Q: Which surface of the target does this antibody Fv cover? The target is a ferritin-like protein from the Terrabacteria group.

Target sequence: MKLEKEFNEYLADMAVLSIKISNLHWNVVGKNFLAVHKYTEAEYEKAQERMDEVAELIRMFGLVPASTMAEYLQLAHVKEVPSKQYTCAEVLDTLLSDLELVRKTATDLRNAADEEGWFSTVDLLEDHVNDYNKQIWMIKAMLTE

Starting Fv: VH: QVQLQQSRAELARPGASVKMSCKASGYTFTKARMQWVKQRPGQALEWIGYIEPEDGKTKNNQKFKDKATLTADKSSSTAYMQLSSLTSDDSAVYYCARGGGGLNYWGQGTTLTVSS VL: DIVLTQSPAILSVTPGDSVSLSCRASQSIGDNLHWYQQRSHESPRLLITYATKLKSGIPSRFSGNGSGTDFTLNINSVETEDFGMYFCQQRPNKIWTFGGGTKLEIK

This is the structural model for those sequences.
């Protein structure tokens, strides 16, 4: 499969991001706690859904996806953060940066799949990019004074 | 090289039906959606719908829901479009095309003329 | 449904001129906008995908920009082979919509 490495890196980003957002979700504090806590719950659920979709895409090409935590930590471009308390602003800033990173990755893969004529892959990645655009818009709105 | 070869021009009467074809070569037919597009003389392109050749799943522009029926034959790598209950508004060039984000391969077009 | 509005309807230029063709979407479509050229009596040809990506084999004098609702196709130093119709197209909701077209003609 062309782009196998890049799809496994994107899969690893989803896996790492799923846990990273959970850390932010559990450890957020501040006056906007309830809104940010609920928002981050939706966000780690989205990351888990995308992880499954990308892994199954790799399987549909007849390949075995990266499937271990060790592989995910090696492949991912998303970086973990320490287990500690975070303010609502810190949570939103961290998530914004990560979503911008993975949006770029998804966009690059969408464009590459389009050049290959992989129609269902393009459809999946278009959905991811559209969702990232909405998620980023929502975070920027929450960060606006 | 990717080629989409469409059937010859058609002349039909109002109320009739016509079935036109699009034979694909140079790629795996079942790996890409086949799009159908209408263009009246001097007019814009209008999306009719697509078919997924692997399982026969279709999606049509609502405007063409009762007008166009899309099918595919995997063994011959050929997509078909049937237009029913023809009127003079159906006189146009019809293209098949394929692609991902954009339509990067197009057939030569099939001209349909509907006249009484 | 998303409506794509192209302007101008007709653009008359001399070979060597540089031109810009506009496509406006009725609501945001992100970068999911594609540009086609159609010469007389020919099938459309894809020039640009995802607003800015020039397709392989298309001359570098073509470029695209924009996102959201406002998109532009640029042609630097128009050549005689560039005259014809130009269409924009979108699909982010899995419904394919074409603009009305801009005719590029010799002055």
């Amino acid at each position: 499969m062309k782009l196998e490495k890049e799809f496994n890196e994107y899969l690893a980003d989803m896996a790492v991001l799923s846990i990273k957002i959970s850390n932010l979700h559990w450890n957020v504090v501040g006056k906007n706690f309830l809104a940010v806590h609920k928002y981050t719950e939706a966000e780690y659920e989205k990351a888990q859904e995308r992880m499954d979709e990308v892994a199954e895409l790799i399987r549909m090409f007849g390949l075995v996806p990266a499937s271990t935590m060790a592989e995910y930590l090696q492949l991912a471009h998303v970086k973990e953060v320490p287990s500690k308390q975070y303010t609502c602003a810190e949570v939103l800033d961290t998530l914004l940066s990560d979503l911008e990173l993975v949006r770029k990755t998804a966009t690059d893969l969408r464009n590459a799949a389009d050049e290959e004529g992989w129609f269902s892959t393009v459809d999946l990645l278009e959905d991811h990019v559209n969702d990232y655009n909405k998620q980023i818009w929502m975070i920027k709105a929450m960060l606006t004074e | 090289q990717v080629q989409l070869q469409q059937s010859r021009a058609e002349l039909a009467r109002p109320g009739a039906s016509v079935k036109m074809s699009c034979k694909a070569s140079g790629y795996t037919f079942t790996k890409a959606r086949m799009q159908w597009v209408k263009q009246r003389p001097g007019q814009a392109l209008e999306w009719i719908g697509y078919i997924e050749p692997e399982d026969g799943k279709t999606k049509n522009n609502q405007k063409f829901k009762d007008k166009a029926t899309l099918t595919a034959d995997k063994s011959s790598s050929t997509a078909y479009m049937q237009l029913s209950s023809l009127t003079s508004d159906d006189s146009a060039v019809y293209y098949c095309a394929r692609g991902g984000g954009g339509l990067n391969y197009w057939g030569q077009g099939t001209t349909l003329t509907v006249s009484s | 449904d998303i409506v794509l509005t192209q302007s101008p309807a007709i653009l008359s230029v001399t070979p060597g001129d540089s031109v810009s063709l506009s496509c406006r979407a009725s609501q945001s479509i992100g970068d999911n906008l594609h540009w086609y050229q159609q010469r007389s009596h020919e099938s459309p040809r894809l020039l640009i995908t995802y607003a800015t990506k020039l397709k392989s084999g298309i001359p570098s004098r073509f470029s695209g920009n924009g996102s959201g609702t406002d998109f532009t196709l640029n042609i630097n130093s128009v050549e005689t082979e560039d005259f014809g119709m130009y269409f924009c197209q979108q699909r982010p909701n899995k419904i394919w919509t074409f603009g009305g077209g801009t005719k590029l003609e010799i002055k």

A: It covers a mostly acidic, helical patch, where Asp114, Glu115, Asp123, Glu126 and Asp127 lie alongside Arg110 and Phe119. Every structure and binding outcome here is predicted by computation, not measured. Binder residues are marked heavy or light, and the rest are the target's. Numbering runs sequentially along each chain.

Q: The first step is heavy G101N in CDR-H3, where the glycine backbone hydrogen-bonds to Asp114. How does it fare?

A: It underperforms the starting design in silico, so that design remains the incumbent. Asparagine keeps the bond and adds one to Glu126, but the pose shifts, with other contacts both gained and lost. The contacts give no clear explanation.

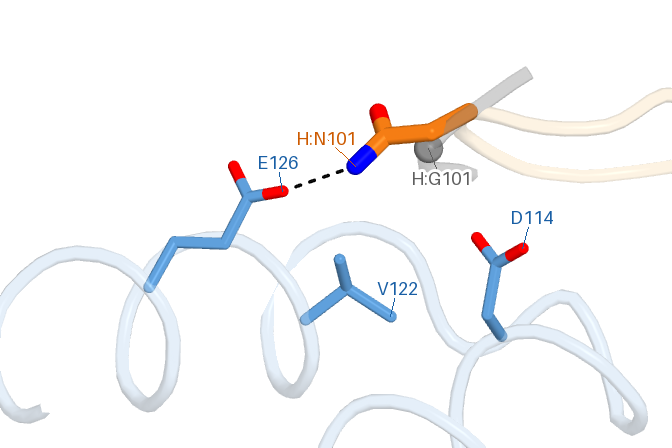
Heavy G101N beside Asp114, Val122 and Glu126, with the old residue gray, the new one orange and target residues blue. Only one of the repeated predictions is pictured each time, with dashes for its possible hydrogen bonds; some don't hold up in repeat predictions, and the text doesn't count them.

Q: What about light D31W in CDR-L1? The aspartate forms a salt bridge with Arg110.

A: This is expected to reduce affinity sharply. Tryptophan rests against Asn133 instead, and light Lys94 loses its bridge to Asp127. The new packing probably cannot make up for the lost charge pairs.

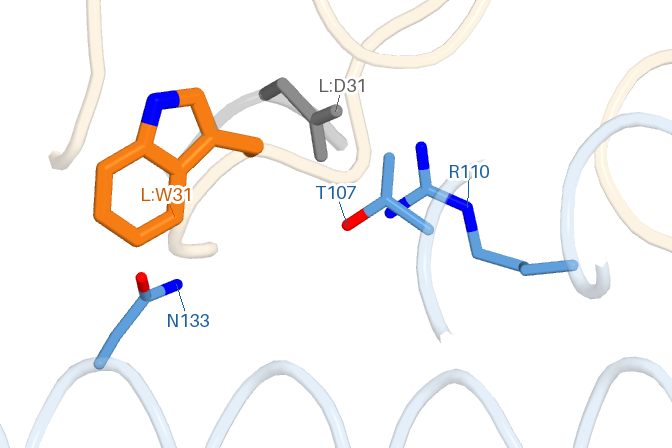
Light D31W with Thr107, Arg110 and Asn133.

Q: Heavy Gly102 in CDR-H3 only grazes Asp114. What does G102E do?

A: It is expected to hurt badly, and no reliable pose emerges. A carboxylate next to Asp114 and Glu115 plausibly repels them.

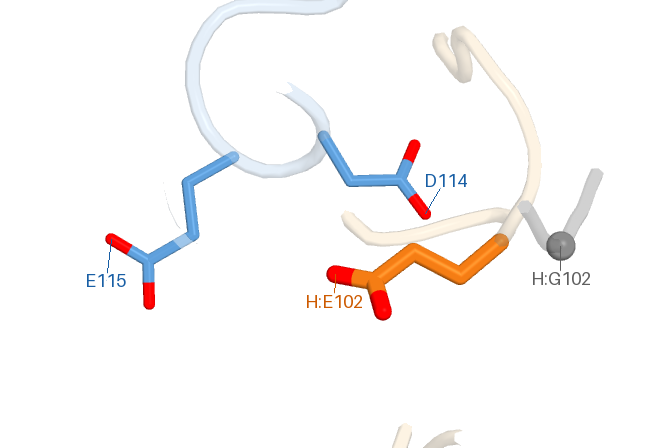
Heavy G102E near Asp114 and Glu115.

Q: Light Tyr50 in CDR-L2 lies against Arg110, Asp114 and Glu126, and hydrogen-bonds to Glu126. And with Y50E?

A: The variant underperforms by a wide margin in silico and cannot be placed with confidence. It likely suffers from losing a broad ring, and perhaps from adding an acid among acids.

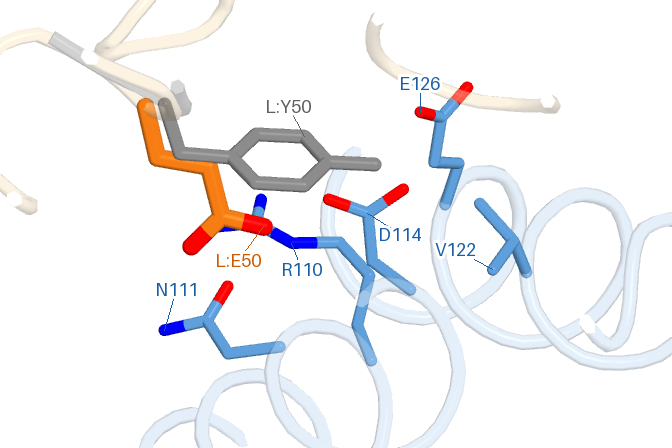
Light Y50E laid onto the earlier design's pose, with Arg110, Asp114 and Glu126.

Q: Light Arg91 in CDR-L3 forms salt bridges with Asp123 and Glu126. How does R91K compare?

A: It is expected to enhance affinity and becomes the incumbent. Lysine keeps only the Glu126 bridge, so the contacts do not explain the gain.

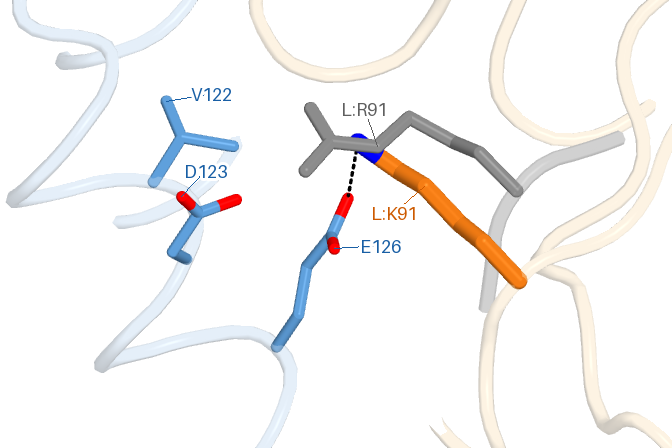
Light R91K with Val122, Asp123 and Glu126.

Q: Next is heavy L103F + light K91R + light P92R + light K94R, all in the CDR3 loops. Light Lys91 pairs with Glu126 and light Lys94 with Asp127, while the other two make no lasting contact. What happens?

A: Together they are expected to hurt greatly. Light Arg91 bridges Asp123 and Glu126, light Arg94 turns to Asp123, and heavy Phe103 and light Arg92 find no steady partner. Undoing the previous step may contribute, but no change can be blamed alone.

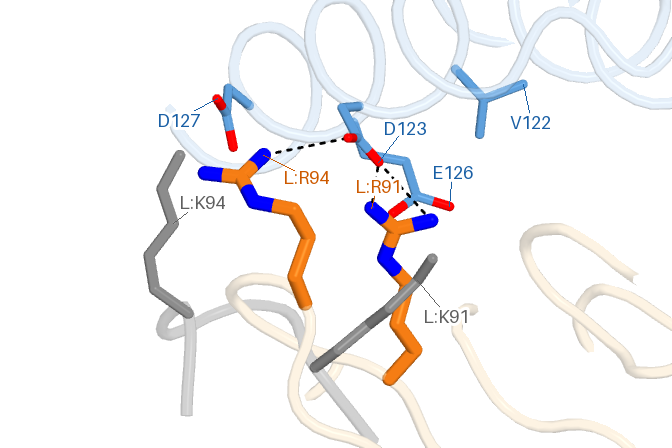
Light K91R + K94R with Asp123, Glu126 and Asp127.

Q: Then comes heavy R33S + heavy G101S + heavy G102A + light K55A. Heavy Arg33 in CDR-H1 bridges Asp123, heavy Gly101 bonds to Asp114, heavy Gly102 has no steady contact, and light Lys55 in CDR-L2 brushes Asp114. What is predicted?

A: The set outperforms the incumbent in silico, and all four changes carry forward. Heavy Ser101 and Ala102 both bond to Asp114 through their backbones, and the serine also bonds to Glu126. In a shifted pose, heavy Ser33, Tyr50 and Glu52 gather against Phe119. A closer fit around Asp114 and Phe119 may be the reason, though the credit belongs to the group.

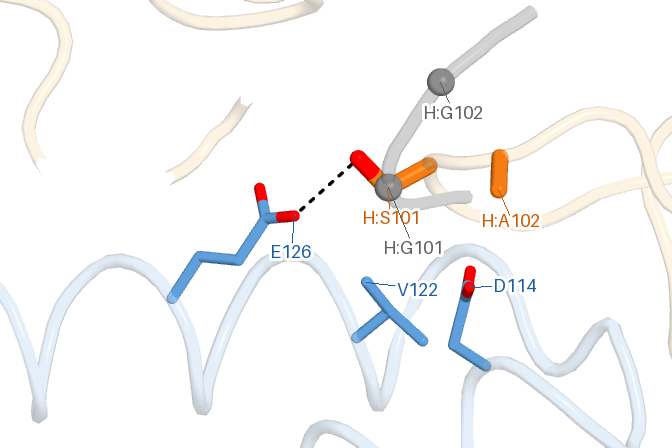
Heavy G101S + G102A with Asp114, Val122 and Glu126.

Q: Heavy Ala32 in CDR-H1 now sits against Gly117. What does A32S bring?

A: It is expected to help, and it joins the incumbent. Serine hydrogen-bonds to the Gly117 backbone. Heavy Lys31 gains bonds to the backbones of Met60 and Phe119, and heavy Arg98 to that of Glu116. The small hydroxyl seems to settle the binder against the target's loop.

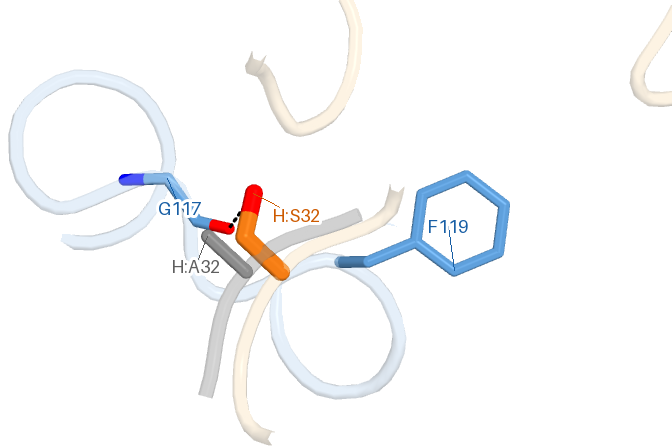
Heavy A32S with Gly117 and Phe119.

Q: What of heavy R33, restored in heavy S33R + E52D + S101G + A102G? Heavy Ser33 and Glu52 touch Phe119, heavy Ser101 bonds to Asp114 and Glu126, and heavy Ala102 bonds to Asp114.

A: The combination is expected to reduce affinity. Heavy Arg33 regains Asp123 and heavy Gly101 keeps only Asp114, while heavy Asp52 and Gly102 lose steady contact. The pose moves, and heavy Lys31 lets go of Met60, Phe61 and Phe119. The restored salt bridge apparently does not repay these losses.

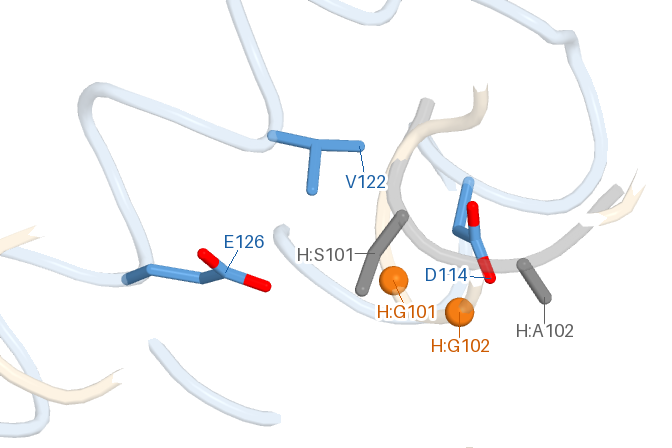
Heavy S101G + A102G with Asp114, Val122 and Glu126.

Q: Light Thr49, in the framework, just skims Asp114. How does T49A do?

A: It performs about level in silico, so the incumbent stays. Alanine skims Asp114 too, suggesting that the threonine hydroxyl adds little.

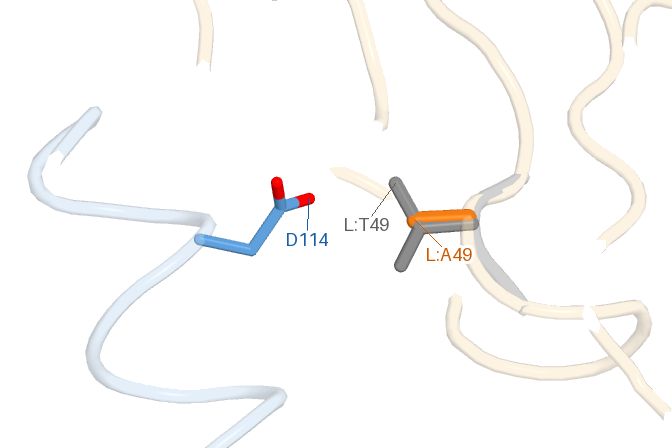
Light T49A beside Asp114.

Q: Heavy Gly100 in CDR-H3 lightly touches Asp114, Gly117, Phe119 and Val122. What follows from G100Y?

A: A large reduction in affinity is expected. Tyrosine presses against Phe119, Val122 and Asp123 and hydrogen-bonds to Asp123, but heavy Lys31 loses Met60, Phe61 and Phe119. The ring may be too bulky for this spot, gaining its contacts at the expense of CDR-H1.

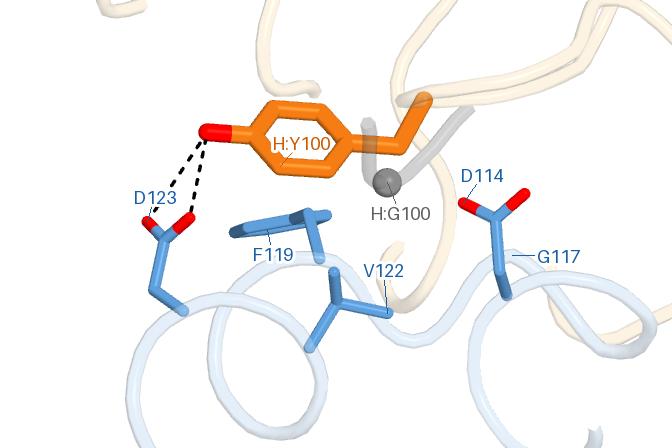
Heavy G100Y with Asp114, Gly117, Phe119, Val122 and Asp123.

Q: And light Y50G? The tyrosine now spans Arg110, Asn111, Asp114 and Glu126, still bonding to Glu126.

A: It is expected to hurt severely, leaving no trustworthy pose. Since glycine and glutamate both fare so poorly, losing the tyrosine itself is probably the main cost.

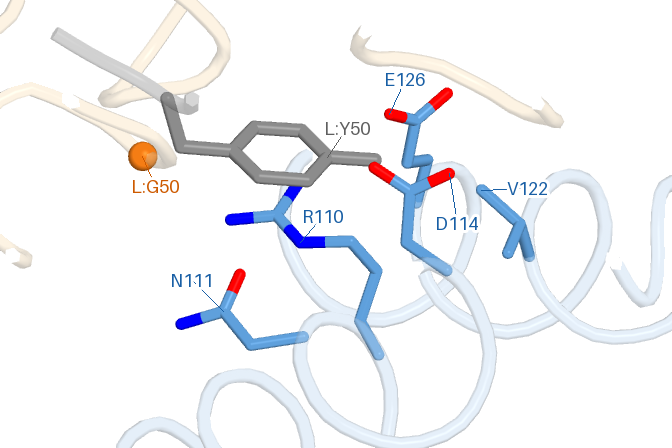
Light Y50G with Arg110, Asn111, Asp114 and Glu126.

Q: Heavy Asn104 in CDR-H3 hydrogen-bonds to the Glu115 backbone. What about N104K?

A: In silico, it underperforms the incumbent. Lysine lies against Glu115 and forms a salt bridge, but the backbone bond goes, and light Lys53 leaves Asn111. An exposed charge pair may be worth less than the shorter side chain's hydrogen bond.

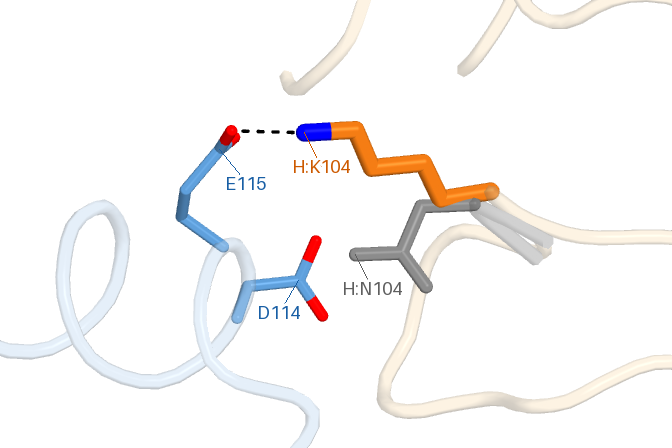
Heavy N104K with Asp114 and Glu115.

Q: Heavy Arg98 in CDR-H3 bonds to the backbones of Glu115 and Glu116. What is the effect of R98I?

A: It is expected to reduce affinity greatly. Isoleucine merely grazes Phe119, the pose shifts, and heavy Lys31 loses its contacts. A nonpolar side chain cannot donate those hydrogen bonds, which likely help orient the heavy chain.

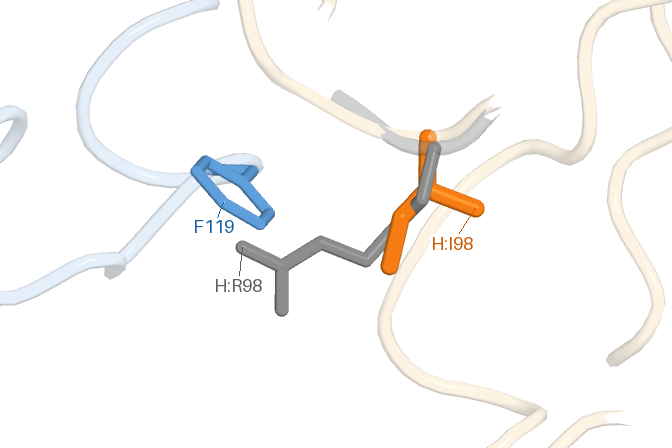
Heavy R98I near Phe119, with the old binder laid onto the new pose.

Q: Heavy Tyr50 in CDR-H2 leans on Phe119. How does Y50S turn out?

A: This change is expected to hurt. Serine makes no stable contact, and heavy Lys31 loses its bond to Met60. Serine is presumably too short to replace the aromatic packing.

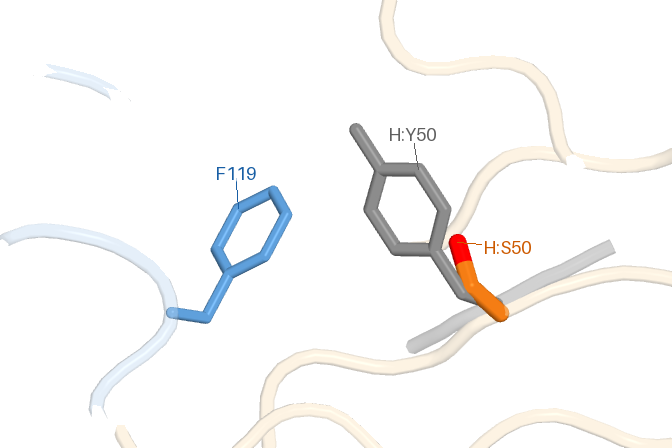
Heavy Y50S beside Phe119.

Q: Heavy Ser101 bonds to Glu126 and, through its backbone, to Asp114. What does S101T do?

A: Expected affinity is about unchanged, and serine stays. Threonine keeps both bonds, so either small hydroxyl side chain seems to fit.

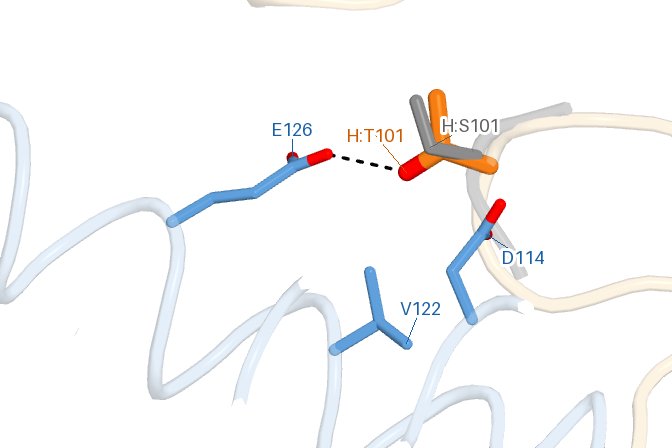
Heavy S101T with Asp114, Val122 and Glu126.

Q: Which design is best overall?

A: It carries heavy A32S + R33S + G101S + G102A and light K55A + R91K. It far outperforms the start in silico, with a confidently predicted interface.

Its sequence: VH: QVQLQQSRAELARPGASVKMSCKASGYTFTKSSMQWVKQRPGQALEWIGYIEPEDGKTKNNQKFKDKATLTADKSSSTAYMQLSSLTSDDSAVYYCARGGSALNYWGQGTTLTVSS VL: DIVLTQSPAILSVTPGDSVSLSCRASQSIGDNLHWYQQRSHESPRLLITYATKLASGIPSRFSGNGSGTDFTLNINSVETEDFGMYFCQQKPNKIWTFGGGTKLEIK

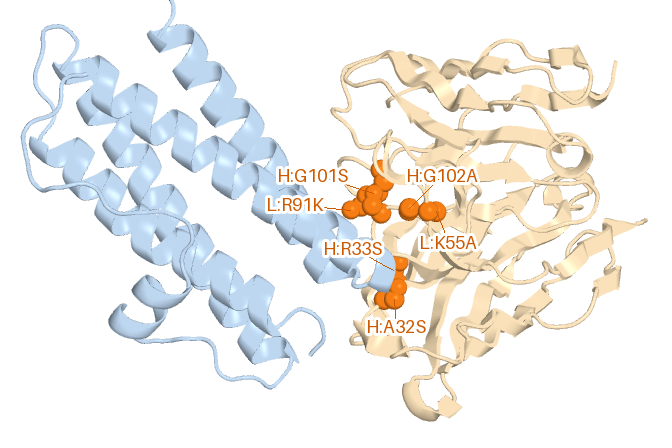
The whole final complex, with the target pale blue, the binder pale orange and side chains that differ from the start as orange spheres.

Q: What does this target want from a binder?

A: The predictions favor tyrosine at light 50, lying across Arg110, Asn111, Asp114 and Glu126. Around it they favor matched charges, with light Asp31 facing Arg110 and light Lys53, Lys91 and Lys94 facing Glu115, Glu126 and Asp123.

On the heavy chain, they favor hydrogen bonds to the target backbone from Lys31, Ser32, Arg98 and Asn104. Target Phe119 suits aromatic packing from heavy Tyr50, joined by heavy Ser33 and Glu52 and light Trp96. CDR-H3 does best with small residues: glycine at heavy 100, serine or threonine at 101, and alanine at 102, though that alanine is only seen alongside other changes.

They disfavor losing either chain's Tyr50, placing glutamate beside Asp114, adding bulk at heavy 100, and trading bonds to the target backbone for extra packing or a salt bridge.